# Fitting a minibinder to an archaeal nucleotidyl transferase domain

How do you hold a protein surface that is part grease and part charge? Our site, on a polymerase nucleotidyl transferase domain-containing protein from Archaeoglobaceae, sets leucines, isoleucines and tyrosines among lysines and acidic side chains. A binder has to cover the oily parts while leaving each charge with a partner or with water.

Here is the target: MRVEAERVVEELSRKLKEEFESRIDLVILFGSYARDEMNEESDMDVLVVGDVTLSEVIDVTYPLSLKYGIYISPIVMSREHFEMLRAEETGFIKNVLSEGVTVYARV

And here is our starting binder, 72 residues long: GRVVYLAEFIAKDEDGNEHDVKEIGRRDSSGRIIWNVYVLNANGEIVLIRRSDRPPPPIPKSAKIKRQVVLQ

Folding the sequences together gives this model.
Amino acid sequence: MRVEAERVVEELSRKLKEEFESRIDLVILFGSYARDEMNEESDMDVLVVGDVTLSEVIDVTYPLSLKYGIYISPIVMSREHFEMLRAEETGFIKNVLSEGVTVYARV
Amino acid sequence: GRVVYLAEFIAKDEDGNEHDVKEIGRRDSSGRIIWNVYVLNANGEIVLIRRSDRPPPPIPKSAKIKRQVVLQ
């Protein structure tokens, strides 16, 4: 499971960068993957921050999910929305930032 | 549990292979909805690839929708 999940993460990172380039600011894996608790039924939870839509991101993640049998579950938000939630120290964003695995960050 | 959502569609993987996908929402006795996603693999076997209390993301735009029903 872990080895296949790491391969998916590599492919996901590459595909997101290729498709969106500078439109994406940050990609963080969270949830069971970040806690090393994934099983056969788990989502691979990913936060995508940038000037992109959920639909656009799904068009990248869904073919990977089908190929590898690991369901990628994206949450997409703008940089502005992410910064607001971070400043408010919301429980969700705090958990993602403390436990998450950053796989891409634009300077 | 009672089925409250069903979607069936065909989507392509990274290699261009088509897969039949079924998304099912079932309401349990506590009133919570559990969302499952199943894929029919190349051997004709139905594989559960997701079980969650969160709804799945929207169906990809490129998918060919066979059926999508919200039940009450």
């Amino acid at each position: 499971m872990r080895v296949e999940a790491e391969r998916v993460v590599e492919e996901l990172s590459r595909k997101l960068k290729e498709e969106f380039e500078s439109r994406i600011d940050l990609v963080i894996l969270f949830g069971s993957y970040a806690r090393d608790e994934m099983n056969e039924e788990s989502d691979m939870d990913v936060l995508v921050v940038g000037d992109v839509t959920l639909s656009e991101v799904i068009d990248v993640t869904y073919p990977l999910s089908l190929k590898y049998g690991i369901y990628i579950s994206p949450i997409v938000m703008s940089r502005e929305h992410f910064e607001m939630l971070r400043a408010e120290e919301t429980g969700f964003i705090k958990n993602v930032l403390s436990e998450g695995v950053t796989v891409y960050a634009r300077v | 549990g009672r089925v409250v959502y069903l979607a069936e569609f065909i989507a392509k993987d990274e290699d261009g292979n088509e897969h039949d996908v079924k998304e099912i929402g079932r309401r349990d006795s506590s009133g919570r909805i559990i969302w499952n996603v199943y894929v029919l693999n190349a051997n004709g076997e139905i594989v559960l690839i997701r079980r969650s209390d969160r709804p799945p993301p929207p169906i990809p735009k490129s998918a060919k929708i066979k059926r999508q029903v919200v039940l009450q």

Every structure and outcome we discuss is a computed prediction, untested by experiment. Each step alters the parent, the best design up to that point, and is compared with it.

## The strands and the loop between them

We begin with A11T+E23T, which is predicted to bind much more weakly. In the parent, binder A11 rests against target Y62, while binder E23 only grazes Y62 and Y71. The variant cannot be placed reliably on the target, so we have no new contacts to read and cannot separate the two edits.

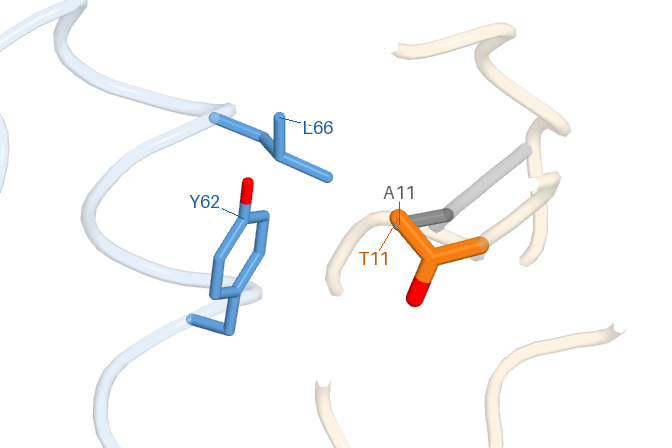
A11T near target Y62 and L66, with the old side chain gray, the new one orange and target residues blue, as in all the close-ups. Here and below, any dashes link polar atoms that lie close in one sampled model; a bond that most other predictions lack is treated as absent in the text.

D13E also gives much weaker predicted binding. The aspartate lies against target L66 and K67, and with glutamate there is no dependable model of the complex. The charge is unchanged, so the extra length is the likely difficulty.

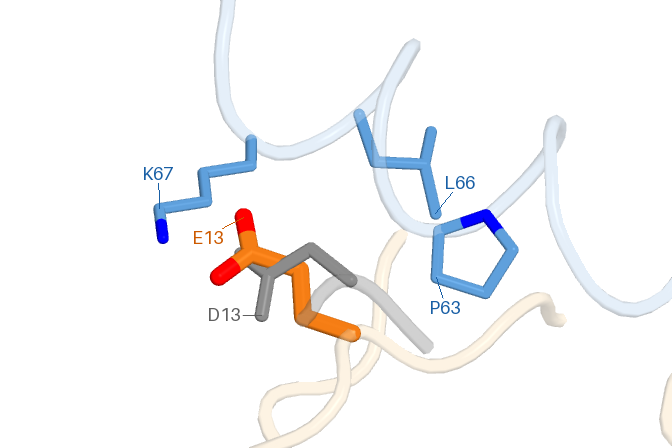
D13E beside target P63, L66 and K67.

Next, I49T is predicted to bind more tightly. The isoleucine touches target Y71, whereas the threonine has no lasting partner. Binder D15, H19 and P57 also lose nonpolar contact with target K67, L66 and I58, respectively. These losses do not explain the gain, but T49 joins the parent.

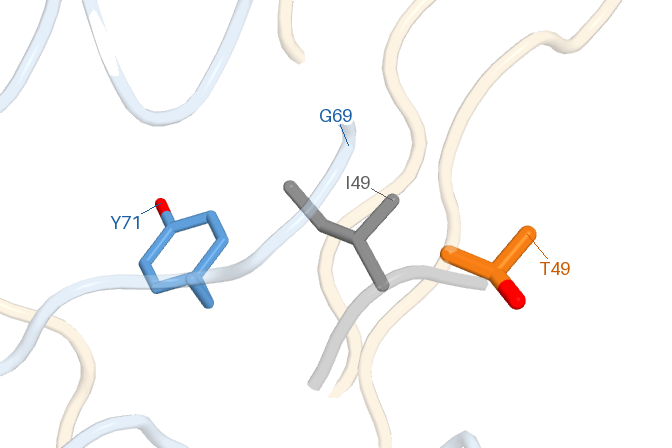
I49T near target G69 and Y71.

With R50K+P60M, we expect much weaker binding. Binder R50 forms a salt bridge with target D43 and leans on Y71, while binder P60 covers target I58 and Y62. Lysine lacks arginine's flat, hydrogen-bonding head, and methionine lacks proline's rigidity. Either could matter, and the variant's placement is too uncertain to tell us more.

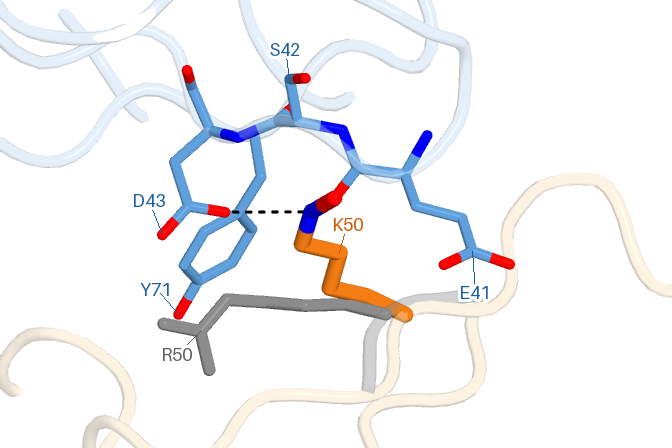
R50K with target E41, S42, D43 and Y71.

## Around the target's lysines

E14D is predicted to bind more tightly. Like the glutamate, the aspartate makes a salt bridge with target K15, shares a backbone hydrogen bond with P63, and touches P63, L64 and K67. It now also nestles against K15, and binder D15 regains its close fit to K67. The shorter side chain may seat this loop better, despite approaching the like charge of target E11. We carry D14 forward.

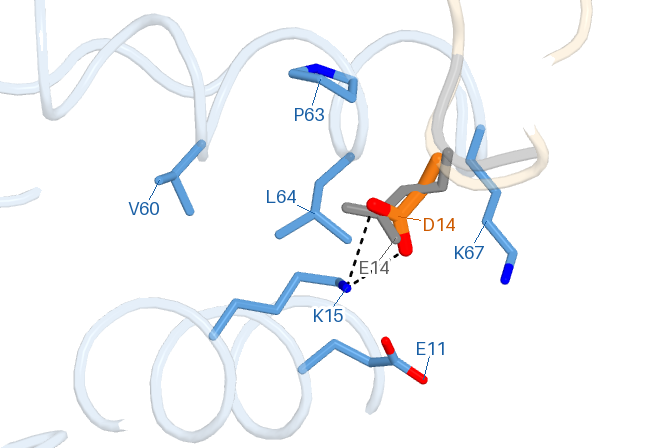
E14D among target E11, K15, V60, P63, L64 and K67.

For H19F, the prediction is weaker binding. Phenylalanine makes real contact with target L66, which histidine only brushes. However, binder D14 loses its hydrogen bond to target P63 and its contact with P63 and L64. The new hydrophobic contact seems to come at the loop's expense.

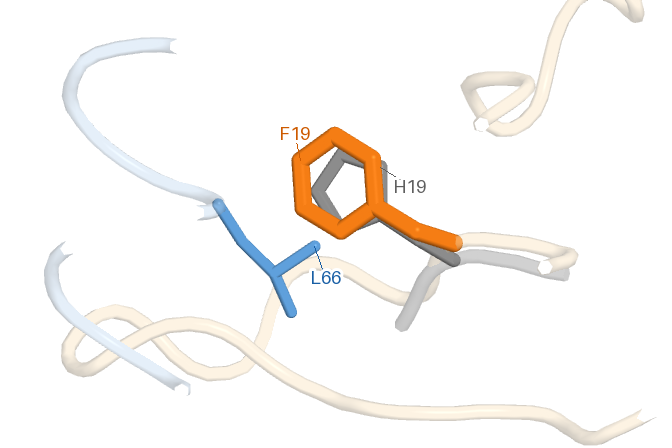
H19F beside target L66.

K12T+D14E is likewise expected to bind more weakly. Either side chain at binder position 12 just skims target P63 and L66. Glutamate at 14 keeps the salt bridge but gives up the snug contact with target K15. That agrees with the earlier preference for aspartate, although K12T may contribute.

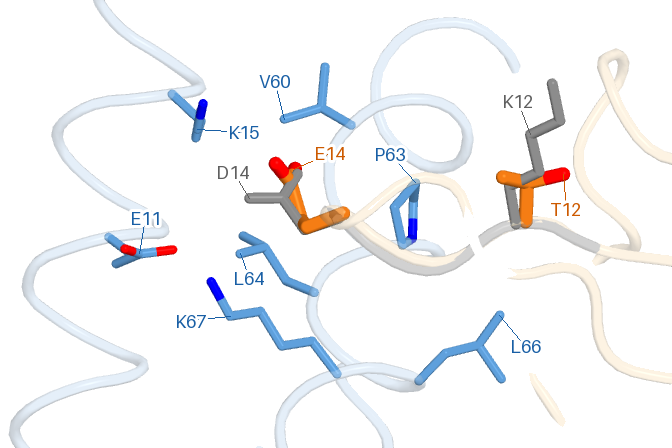
D14E and K12T with target E11, K15, V60, P63, L64, L66 and K67.

## The first strand and the rim

V3P leaves predicted binding about the same. Neither valine nor proline at this position in the binder's first strand keeps contact with the target. We retain the parent.

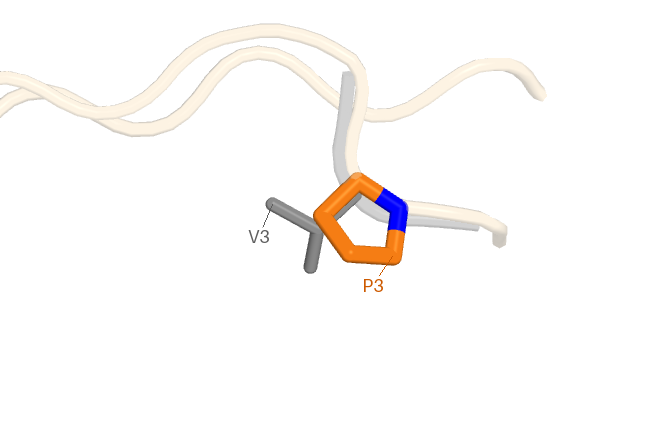
V3P, with no target residue close enough to draw.

A11V is predicted to bind much more weakly. Valine still meets target Y62, and binder V21 and P57 gain contacts with Y62 and I58, respectively. But binder F9 loses Y62, while binder D13 and D14 lose their close fit to target K67 and K15. Valine and the threonine tried earlier both branch next to the backbone, so this spot probably has little room for such bulk.

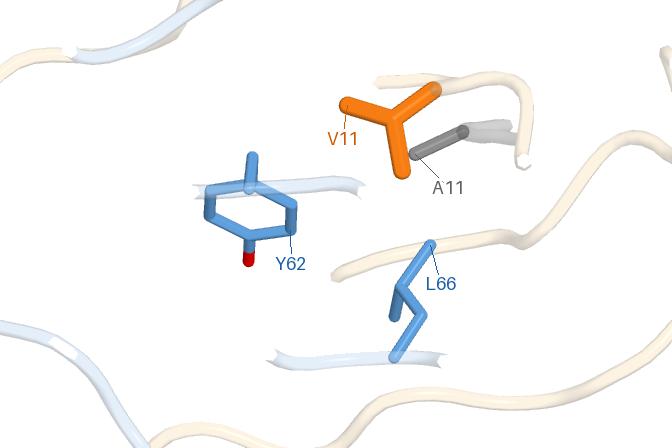
A11V near target Y62 and L66.

S62H lowers the predicted affinity. This binder loop position hardly reaches target D59 with either side chain, and binder P57 gains contact with target I58. The contacts offer no clear reason for the decline.

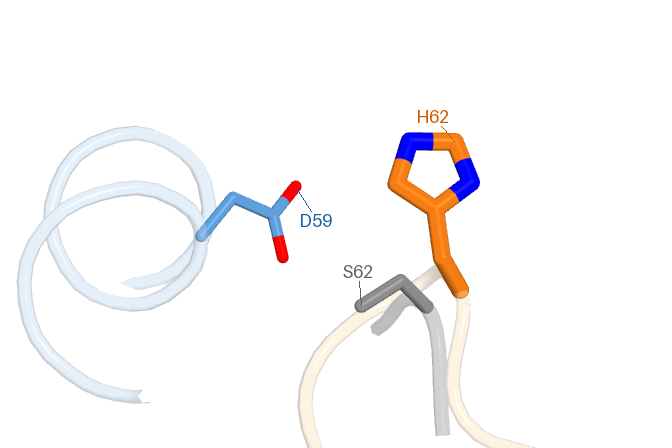
S62H beside target D59.

## The loop along the target helix

In D14E+H19A, modelled binding is much weaker. Alanine, like histidine, scarcely meets target L66. The glutamate keeps its salt bridge to target K15 but lacks the backbone hydrogen bond to P63. Binder D13 and D15 both lose target K67, including D15's salt bridge. The loop appears to loosen, though we cannot divide the blame.

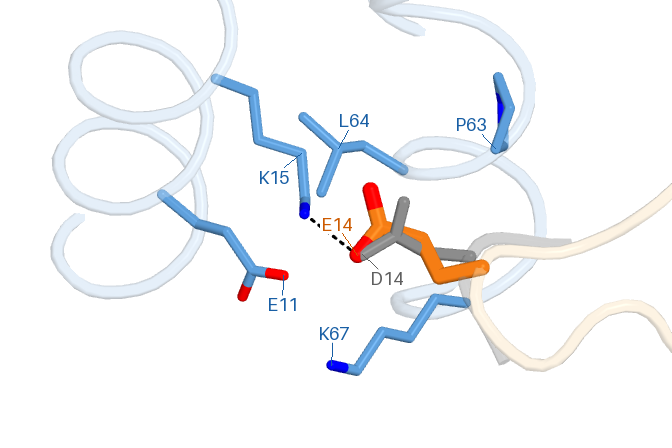
D14E among target E11, K15, P63, L64 and K67.

D15E, too, is predicted to bind much more weakly. Aspartate lies against target K67 and pairs with its charge, while glutamate finds no steady partner. Binder D13 also loses K67, and D14 fits less closely against target K15. A negative charge apparently needs the right reach here.

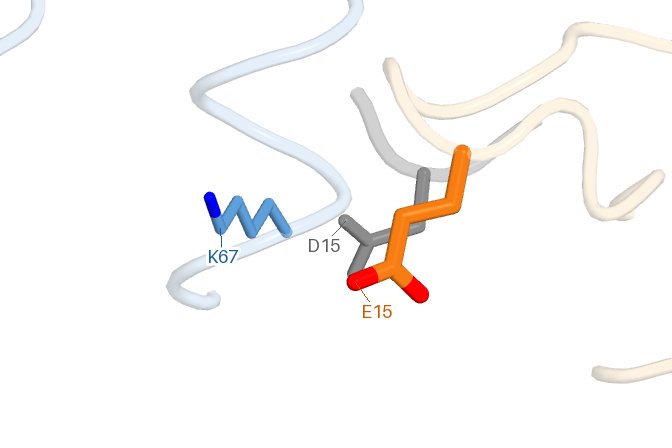
D15E near target K67.

## The hydrophobic patch and its borders

P60Q sharply reduces predicted binding. Proline sits on target I58 and Y62, and the glutamine variant yields no trustworthy arrangement. Together with the earlier pair containing methionine, this suggests that the patch suits a compact, rigid ring better than a long, flexible side chain.

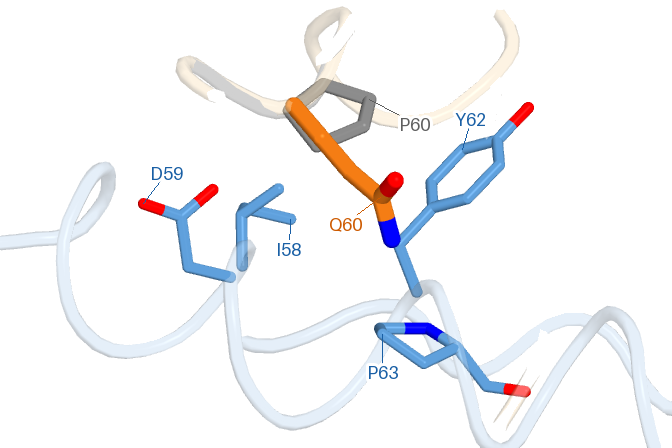
P60Q laid onto the parent's pose, with target I58, D59, Y62 and P63.

Now take E23R+S62N, expected to bind much more weakly. Both positions stay marginal: arginine grazes target Y62 and Y71, and asparagine grazes D59. Binder L48 loses target Y71, and contact with target I58 passes from binder P58 to P57. The interface may have shifted, but neither edit is isolated.

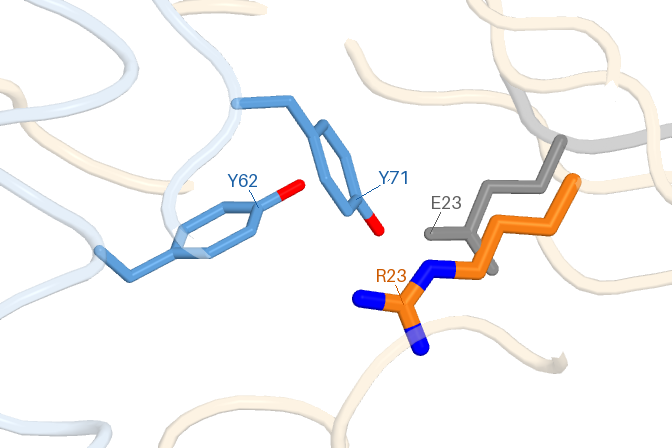
E23R near target Y62 and Y71.

S62V is predicted to bind more weakly. Valine engages target D59 no more than serine does, so the contacts again leave us without an explanation. Perhaps the binder's own loop prefers a small residue.

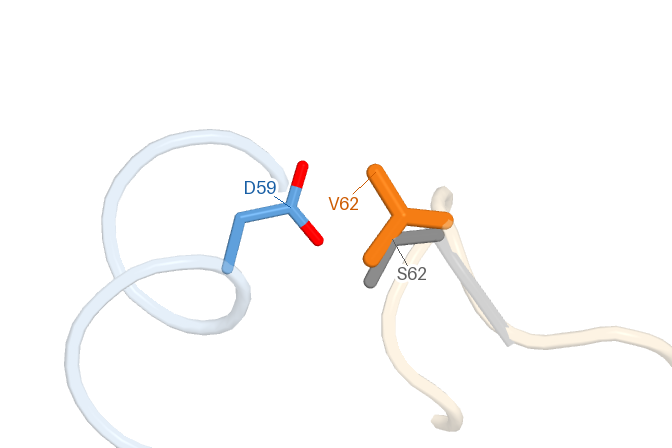
S62V beside target D59.

## The aromatic face and its neighbours

For D15Y+V39I, computed binding is much weaker. Tyrosine touches target K67 but cannot form a salt bridge, and isoleucine keeps valine's contact with target L66. Binder L48 and P57 gain target I70 and I58, respectively, yet binder D14 loses target P63 and its close fit to K15. Disruption of the acidic loop is plausible, though either edit could cause it.

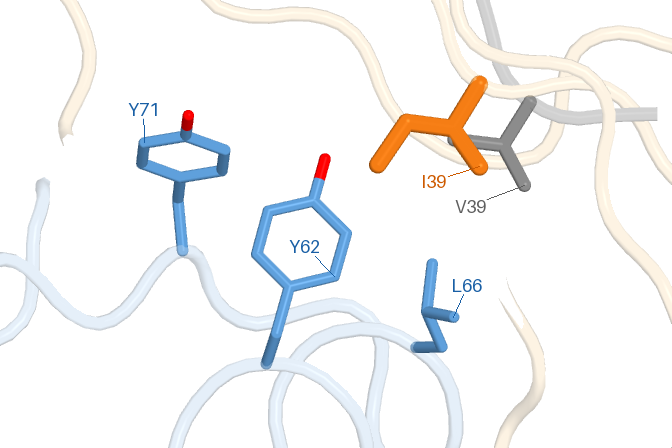
V39I with target Y62, L66 and Y71.

F9Y+D15L is also predicted to bind much more weakly. Tyrosine keeps the contact with target Y62 and adds a hydrogen bond, and binder P57 reaches target I58. Leucine, however, loses target K67, and binder D14 lets go of target P63 and L64. Every replacement of D15 has lost the salt bridge, making it the likelier culprit, but F9Y is untested alone.

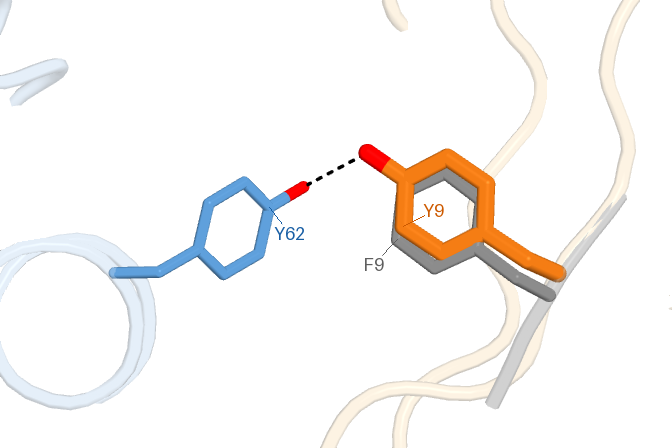
F9Y beside target Y62.

With L48F+S62H, predicted binding is essentially unchanged. Phenylalanine keeps leucine's contacts with target G69 and Y71 and adds L66, while histidine now hydrogen-bonds to target D59. Since S62H alone is unfavourable in this same parent, L48F may be compensating. Neither edit is kept.

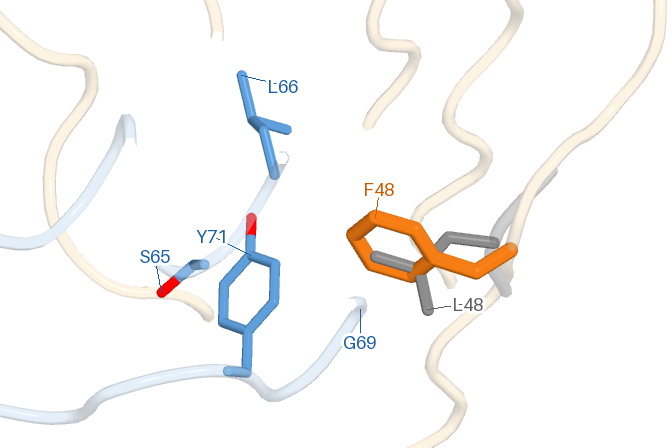
L48F among target S65, L66, G69 and Y71.

P57L+K64I is predicted to bind more tightly. Proline touches only target Y71, whereas leucine reaches I58, Y62, Y71 and P74 and makes a backbone hydrogen bond to Y71. Binder position 64 has no persistent target contact before or after.

Elsewhere, binder L48 gains target I70, R50 settles against target D43, and R51 makes a backbone hydrogen bond with target E41. Binder A11 loses target Y62, and K61 loses its hydrogen bond to target D59. Leucine filling the hydrophobic patch is an attractive explanation, but the gain belongs to the pair, and we keep both.

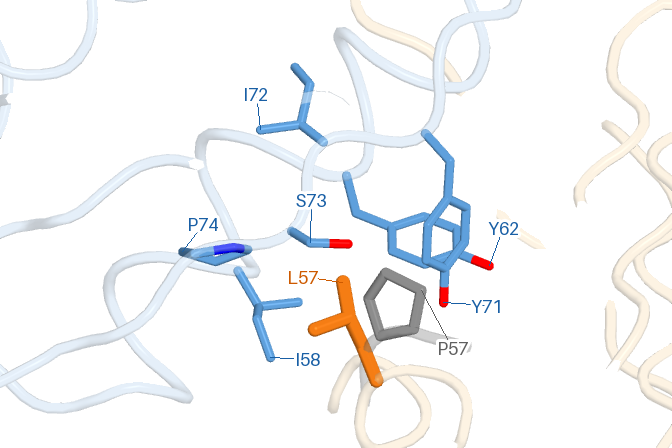
P57L among target I58, Y62, Y71, I72, S73 and P74.

## What this target wants

The best design carries E14D+I49T+P57L+K64I. It is predicted to bind much more tightly than the start, with a confidently modelled interface.

Its sequence is: GRVVYLAEFIAKDDDGNEHDVKEIGRRDSSGRIIWNVYVLNANGEIVLTRRSDRPPLPIPKSAIIKRQVVLQ

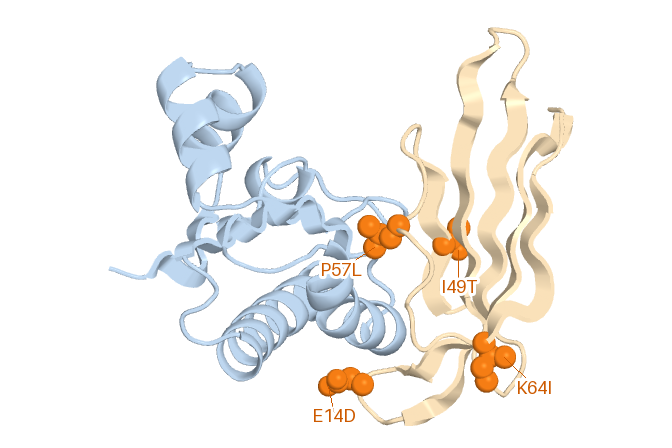
The final complex, with the target pale blue, the binder pale orange and side chains that differ from the start as orange spheres.

The predictions favor a nonpolar centre. Binder F9, L57, P58 and P60 together cover target L54, I58, Y62 and P74, while binder V37, V39 and L48 meet target L66 and Y71. They support leucine at 57, tested only alongside I64, and proline at 60.

At one edge, they favor short acidic side chains at binder positions 13, 14 and 15, facing target K15 and K67, with the backbone hydrogen bond to P63 intact. At the other, the preferred model keeps binder R50 and R54 paired with target D43 and D45, and the backbone of R51 bonded to target E41.

On the binder, the predictions favor keeping alanine at 11, histidine at 19 and serine at 62, and choosing threonine over isoleucine at 49. They argue against lengthening the aspartates, branching at 11, or adding a hydrophobic contact that pulls the acidic loop away from the target.